# Substitutions in a minibinder against ribosomal protein bL21

The target was large ribosomal subunit protein bL21 from Similichlamydia: MDLAYAVARTGGKQYKFEPGHYVDVELLGAESGQTLELCDVLAIRENGGKLVLGSPFIPGAKVVVRVLGSVAGEKLIFFRYKRRKRCRRRLGHRQKYSRIEVLEIVRG

The starting binder was a 71-residue minibinder: SEYRLYERMKRWLEQNFPDYIMLLAIFEYLMEEKGMNLTADEFFNALLKYGISENIAREVAAAFERIKAQQ

Modelled complex:
Amino acid sequence: MDLAYAVARTGGKQYKFEPGHYVDVELLGAESGQTLELCDVLAIRENGGKLVLGSPFIPGAKVVVRVLGSVAGEKLIFFRYKRRKRCRRRLGHRQKYSRIEVLEIVRG
Amino acid sequence: SEYRLYERMKRWLEQNFPDYIMLLAIFEYLMEEKGMNLTADEFFNALLKYGISENIAREVAAAFERIKAQQ
């Protein structure tokens, strides 16, 4: 592999993608086994080479991933200081993520 | 050492910016080029060059200076 990693944005967040590794990202709505291309690539680091930065995206760049499934993240609990006993609370929600395997980085 | 400076800067960025990944990538690249010779002014200017807002670049470079001084 010529490329060490890419930084790409999906679901409004940035992630570092290394070929042969998995990353847990905002839920993609894709099925397990599906191959996807992430095109919002902000940066690519070459092995032993330069950091290539986009303005803000690198044209033609993509990260090819395979969806491994969904995983549950840390349970989110909303805490509020109660001033009154009748204050309703909304209890926690377990955040869901898509686990994706990084297959390759294409520079374009 | 460079490793300790890197680890402390990485932790600070993680603690202070939800979208720290690009900031860290720029820092890593500069450290590979300059190592312990990297100055806060150089870091600040590089952050601006890469499109980081002046307010963020100032805050990050100032943190780098403080962390480096503690080595």
């Amino acid at each position: 592999m010529d490329l060490a990693y890419a930084v790409a944005r999906t679901g409004g967040k940035q992630y570092k993608f290394e070929p042969g590794h998995y990353v847990d990202v905002e839920l993609l709505g894709a099925e397990s086994g599906q191959t996807l291309e992430l095109c919002d690539v902000l940066a690519i680091r070459e092995n032993g080479g330069k950091l290539v930065l986009g303005s803000p995206f690198i044209p033609g760049a993509k990260v090819v991933v395979r969806v491994l499934g969904s995983v549950a993240g840390e349970k989110l609990i909303f805490f509020r200081y109660k001033r009154r006993k009748r204050c309703r609370r909304r209890l926690g929600h377990r955040q869901k993520y898509s686990r994706i395997e990084v297959l390759e980085i294409v520079r374009g | 050492s460079e490793y300790r400076l890197y680890e402390r800067m990485k932790r600070w960025l993680e603690q202070n910016f939800p979208d720290y990944i690009m900031l860290l990538a720029i820092f890593e690249y500069l450290m590979e080029e300059k190592g312990m010779n990297l100055t806060a002014d150089e870091f600040f200017n590089a952050l601006l060059k890469y499109g980081i807002s002046e307010n963020i670049a100032r805050e990050v470079a100032a943190a780098f200076e403080r962390i480096k001084a503690q080595q």

The site lay mostly on target strands, taking in Val7, the stretch from Lys13 to Lys16, Leu42, Ala43, Arg45, Leu51 and Leu53. The binder faced it with its second helix, the preceding loop and Tyr50 of its third helix. All structures and binding effects here came from computation, not measurement. Each mutant was made from, and compared with, the best design so far, which I call the template.

## Y50E

Binder Tyr50 rested against target Leu53. With Y50E, the modelled complex held together about as well as before. The glutamate still touched Leu53, suggesting that this contact did not need a ring. The starting design remained the template.

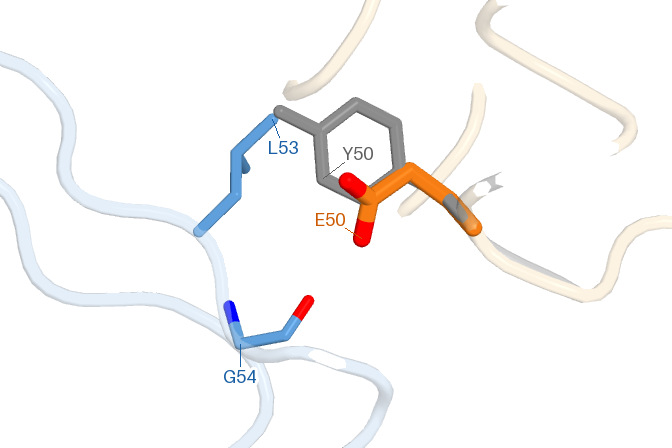
Y50E near target Leu53 and Gly54, with the old binder laid onto the new pose, the old side chain gray, the new one orange and target residues blue. The close-ups each come from a single predicted structure, whose polar contacts are dashed; some don't hold up in repeat predictions, and the text doesn't count them.

## E28N

Binder Glu28, in helix 2, only grazed target Tyr5. The computed verdict on E28N was detrimental. The mutant could not be placed reliably on the target, which the loss of so faint a contact hardly explained.

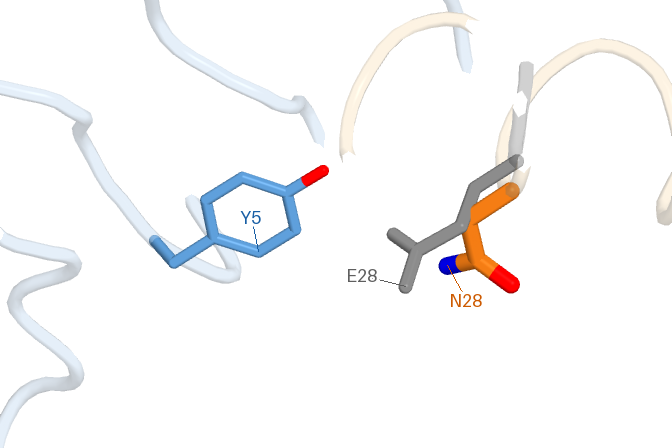
E28N beside target Tyr5.

## I21A

Binder Ile21, early in helix 2, leaned on target Val7. The prediction was that I21A strengthened binding. Alanine reached target Gln14 and Tyr15 as well as Val7, while binder Asp19 gained a salt bridge to target Lys13 and a main-chain hydrogen bond with Gln14. Removing a β-branched side chain may have let the helix settle against the strand. This mutant became the template.

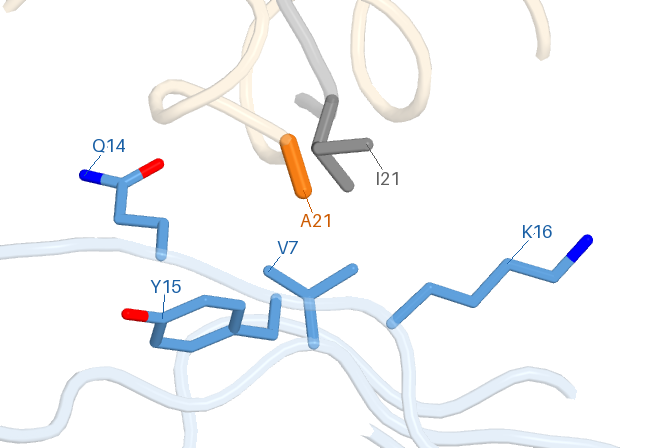
I21A among target Val7, Gln14, Tyr15 and Lys16.

## P18Q

Binder Pro18, in the loop before helix 2, had no lasting contact with the target. For P18Q, predicted affinity fell far below the template's. No dependable binding mode emerged. Proline restricts the backbone, so it may have been holding the loop in shape.

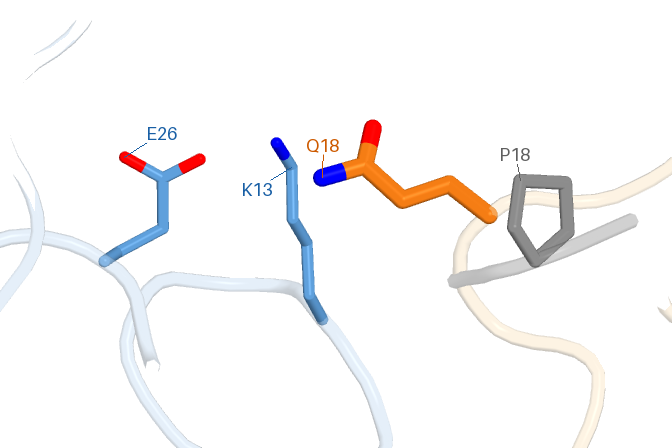
P18Q with target Lys13 and Glu26, the mutant laid onto the earlier design's pose.

## E32D

Binder Glu32, further along helix 2, formed a salt bridge with target Arg45. Given E32D, the target was expected to find the binder a looser partner. Aspartate kept the bridge, but being one methylene shorter, it perhaps did so with poorer geometry.

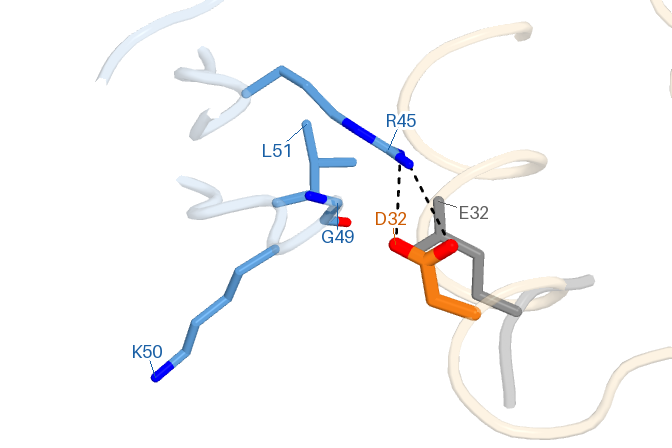
E32D near target Arg45, Gly49, Lys50 and Leu51.

## A21G

Binder Ala21 touched target Val7, Gln14 and Tyr15. The A21G mutant was predicted to bind less tightly than the template. Glycine scarcely reached Val7 and Gln14, and the binder shifted, its Glu28 trading target Arg45 for Lys16 and its Tyr29 leaving target Leu53. The position apparently needed at least a methyl group, and glycine also tends to destabilize helices.

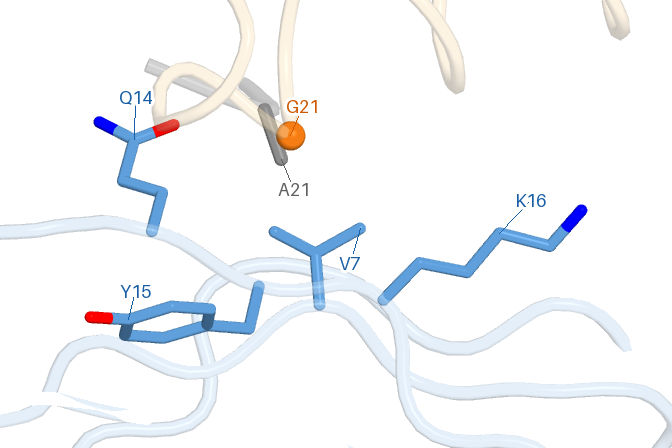
A21G among target Val7, Gln14, Tyr15 and Lys16.

## E32R

Binder Glu32 paired its negative charge with target Arg45. Owing to E32R, the modelled complex weakened greatly. Its arrangement became uncertain, probably because an attractive pair had been replaced by two positive charges.

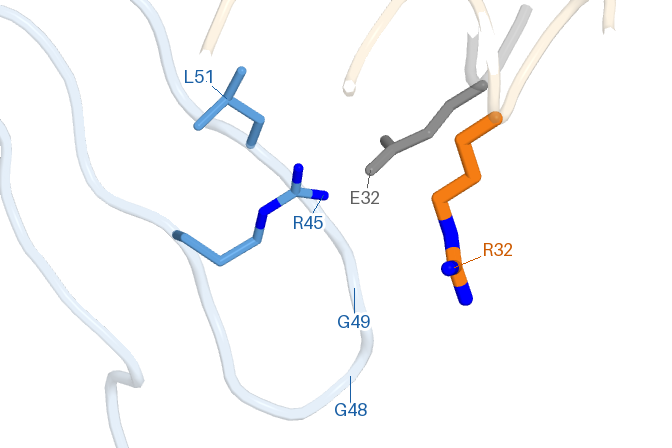
E32R near target Arg45, Gly48, Gly49 and Leu51.

## D19E

Binder Asp19, in the loop, lay against target Lys13, formed a salt bridge with it and shared a main-chain hydrogen bond with target Gln14. D19E came out as inconsequential for predicted binding. Glutamate lost the bridge but kept the other two contacts, so that charge pair seemed dispensable. The template kept aspartate.

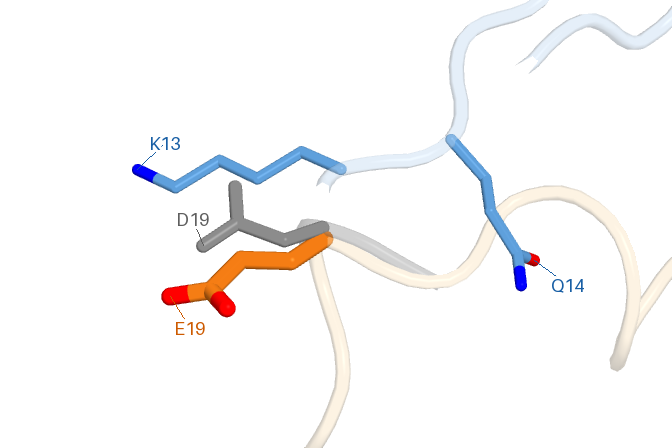
D19E beside target Lys13 and Gln14.

## E32A

The carboxylate of binder Glu32 engaged target Arg45. The calculation suggested that E32A weakened binding severely. The mutant had no well-defined place on the target. Since alanine brings no repulsion, losing the salt bridge was probably damaging in itself.

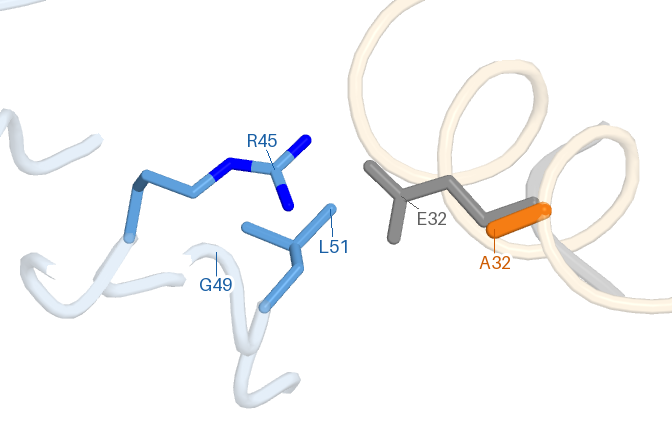
E32A near target Arg45, Gly49 and Leu51, the mutant laid onto the earlier design's pose.

## E32Q

E32Q replaced the binder's acidic partner for target Arg45 with an amide of similar size. Predicted affinity declined from the template's. Glutamine only brushed Arg45. Taken together, the substitutions here implied that both the charge and the reach of glutamate mattered.

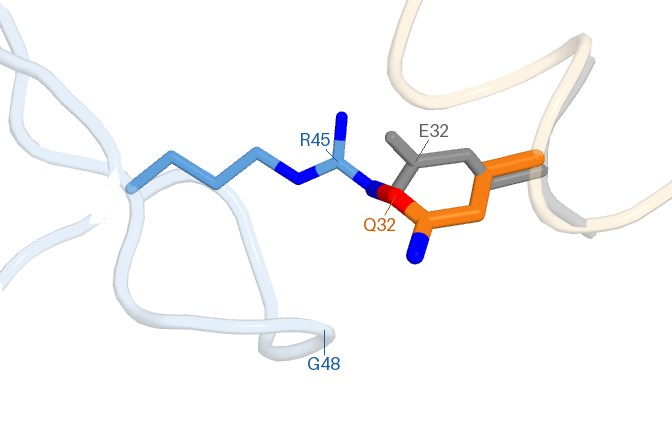
E32Q near target Arg45 and Gly48, the old binder laid onto the new pose.

## E28V

In this template, binder Glu28 hydrogen-bonded to target Tyr5 and formed a second salt bridge to target Arg45. With E28V built in, the binder was expected to be a much looser partner. The model gave no trustworthy placement. Valine could make neither polar interaction, and like asparagine earlier it was shorter and uncharged, which may explain both results.

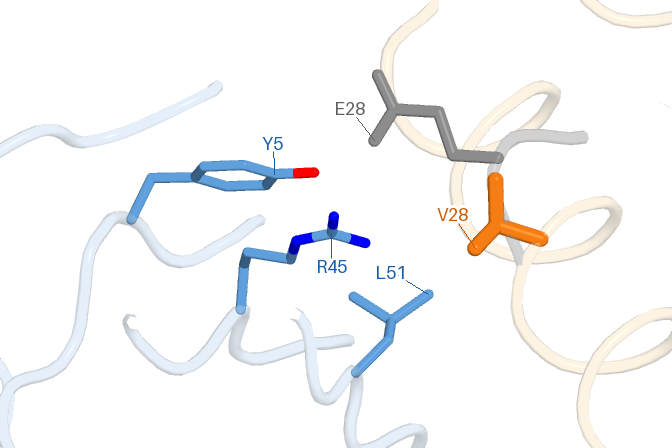
E28V near target Tyr5, Arg45 and Leu51.

## P18E

Binder Pro18 still made no consistent contact with the target. The P18E mutant was computed to bind far less tightly than the template. Glutamate did form a salt bridge with target Lys13, but the binder moved, and its Asp19 lost both its own bridge to Lys13 and its main-chain bond with target Gln14. The new charge pair apparently could not replace proline's restraint on the loop.

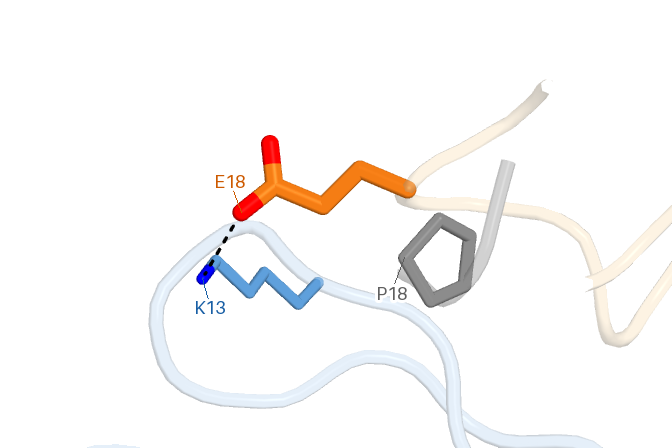
P18E beside target Lys13.

## A21M

Binder Ala21 presented just a methyl group to target Val7, Gln14 and Tyr15. Owing to A21M, the predicted complex strengthened. Methionine kept those contacts, extended to target Lys16 and made a backbone hydrogen bond to Gln14, while binder Asp19 turned from target Lys13 to Gln14. There was evidently room for a larger side chain, perhaps provided it did not branch beside the backbone. A21M was carried forward.

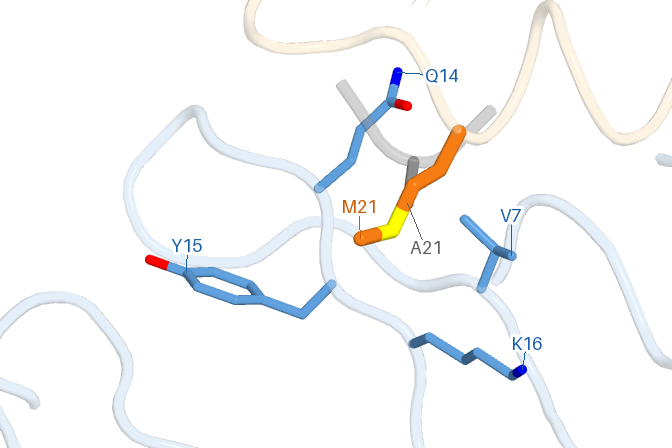
A21M among target Val7, Gln14, Tyr15 and Lys16.

## M22F

Binder Met22, in helix 2, lay on target Leu42 and made a backbone hydrogen bond to target Gln14. The computed verdict on M22F was beneficial. Phenylalanine preserved both interactions and also reached target Pro56, its ring probably covering more of this nonpolar patch. M22F joined the template.

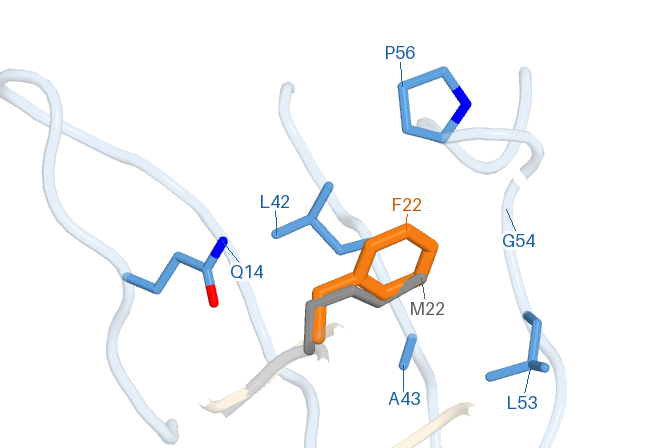
M22F with target Gln14, Leu42, Ala43, Leu53, Gly54 and Pro56.

## F22W

Binder Phe22 spanned target Leu42 and Pro56, its backbone bonded to target Gln14. By prediction, F22W weakened binding sharply. Tryptophan retained these contacts and added target Leu53 and Gly54, but binder Asp19 lost its hold on Gln14. The contacts alone did not account for so large a drop; the indole may have been too bulky to sit comfortably.

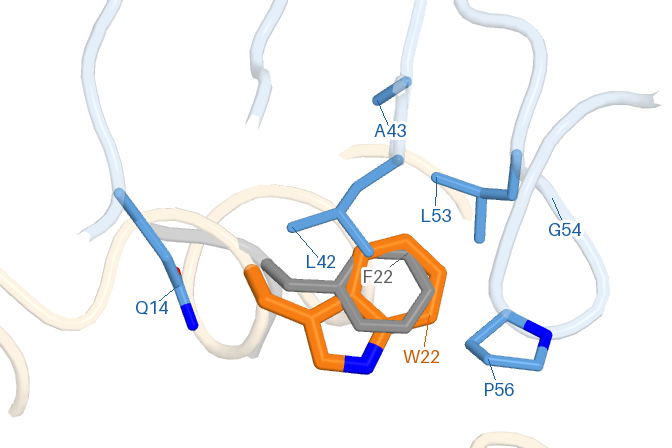
F22W with target Gln14, Leu42, Ala43, Leu53, Gly54 and Pro56.

## Y50F

Binder Tyr50 still rested on target Leu53. For Y50F, predicted affinity hardly departed from the template's. The ring stayed on Leu53, although binder Tyr29 lost touch with target Leu51. The hydroxyl seemed to contribute little, and the template kept tyrosine.

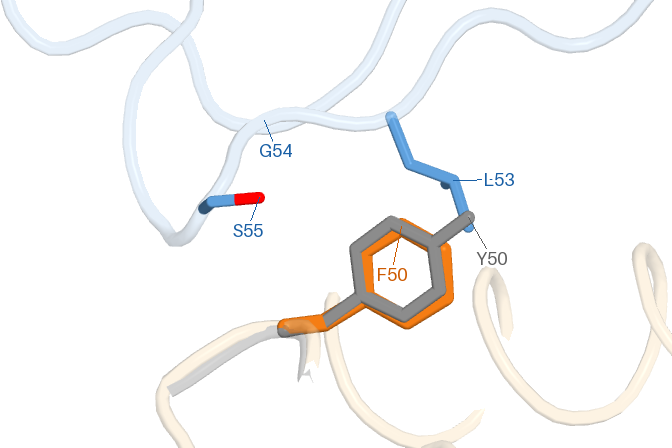
Y50F near target Leu53, Gly54 and Ser55.

## M21L

In this template, binder Met21 touched target Gln14 and Tyr15 and made a backbone hydrogen bond to Gln14, but no longer sat on target Val7. Given M21L, the target was expected to find a tighter partner. Leucine kept those interactions and recovered Val7. Unlike isoleucine, it branches one carbon further out, which plausibly let it fill the space without crowding the helix. This mutant became the template.

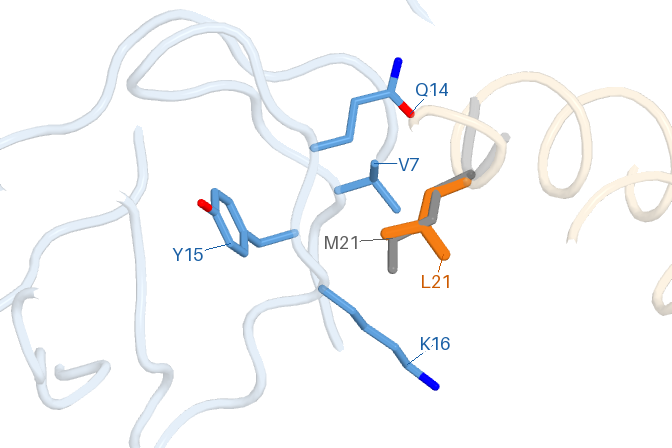
M21L among target Val7, Gln14, Tyr15 and Lys16.

## Y20I

Binder Tyr20, at the start of helix 2, made only glancing contact with target Gln14. The Y20I mutant was predicted to bind less tightly than the template. Isoleucine was just as peripheral, but binder Asp19 lost Gln14 and binder Leu21 lost target Val7. A β-branched residue here may have disturbed the seating of its neighbours.

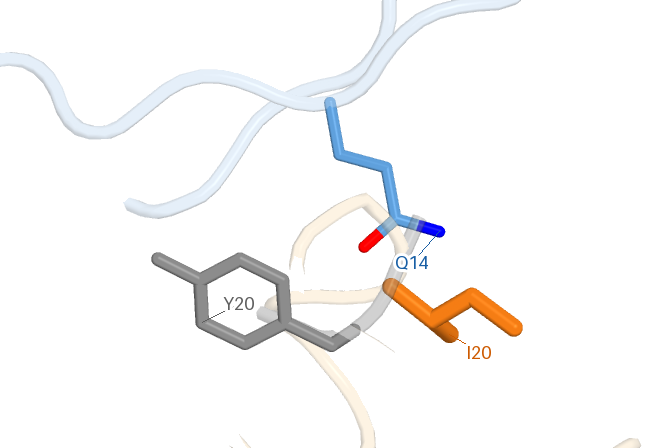
Y20I beside target Gln14.

## F22H

The ring of binder Phe22 lay on target Leu42 and Pro56, with its backbone bonded to target Gln14. With F22H, the modelled complex stayed about as stable as before. Histidine kept all three contacts and added a hydrogen bond to the backbone of target Gly54, while binder Asp19 let go of Gln14. A single ring seemed to suit this spot even when polar. The template kept phenylalanine.

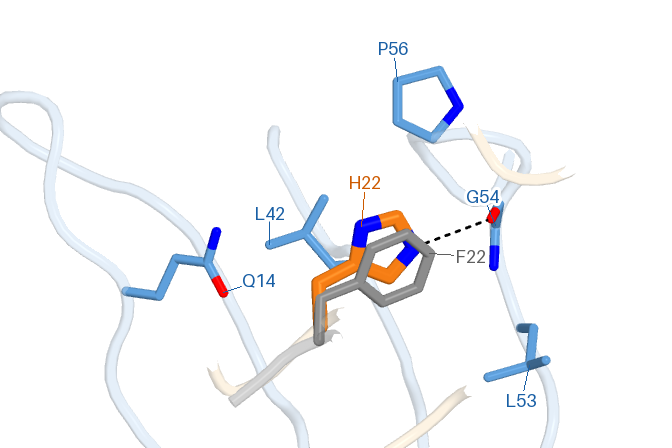
F22H with target Gln14, Leu42, Leu53, Gly54 and Pro56.

## The resulting design and what the target favored

The best design was the M21L mutant, which amounted to I21L + M22F relative to the start. It was predicted to bind far better than the starting binder, with a confidently modelled interface.

Its sequence was: SEYRLYERMKRWLEQNFPDYLFLLAIFEYLMEEKGMNLTADEFFNALLKYGISENIAREVAAAFERIKAQQ

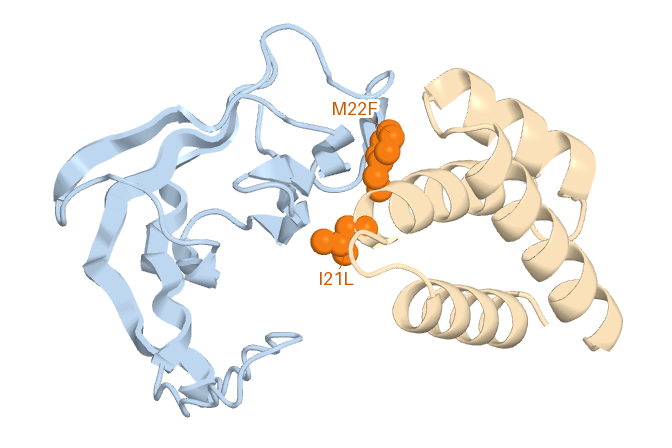
The whole final complex, with the target pale blue, the binder pale orange and the side chains that differ from the start as orange spheres.

The predictions favored two nonpolar residues early in binder helix 2, both with backbone hydrogen bonds to target Gln14. Position 21, against target Val7, Gln14 and Tyr15, did best with leucine, followed by methionine and alanine; isoleucine and glycine were poorer. Position 22, over target Leu42 and Pro56, preferred a single ring, phenylalanine or histidine, while tryptophan was one to avoid.

Further along the helix, they favored glutamates at binder positions 28 and 32, both paired with target Arg45. Every replacement tried at either position lowered predicted binding, even aspartate at 32. Binder Tyr29 covered target Leu51 and Leu53, though it was never varied.

Binder Pro18 and Tyr20 were also best left alone despite having little direct contact, probably because they positioned the loop and the start of the helix. There was more freedom at binder position 19, which accepted either acidic residue, and at position 50, where tyrosine, phenylalanine and glutamate served about equally against target Leu53.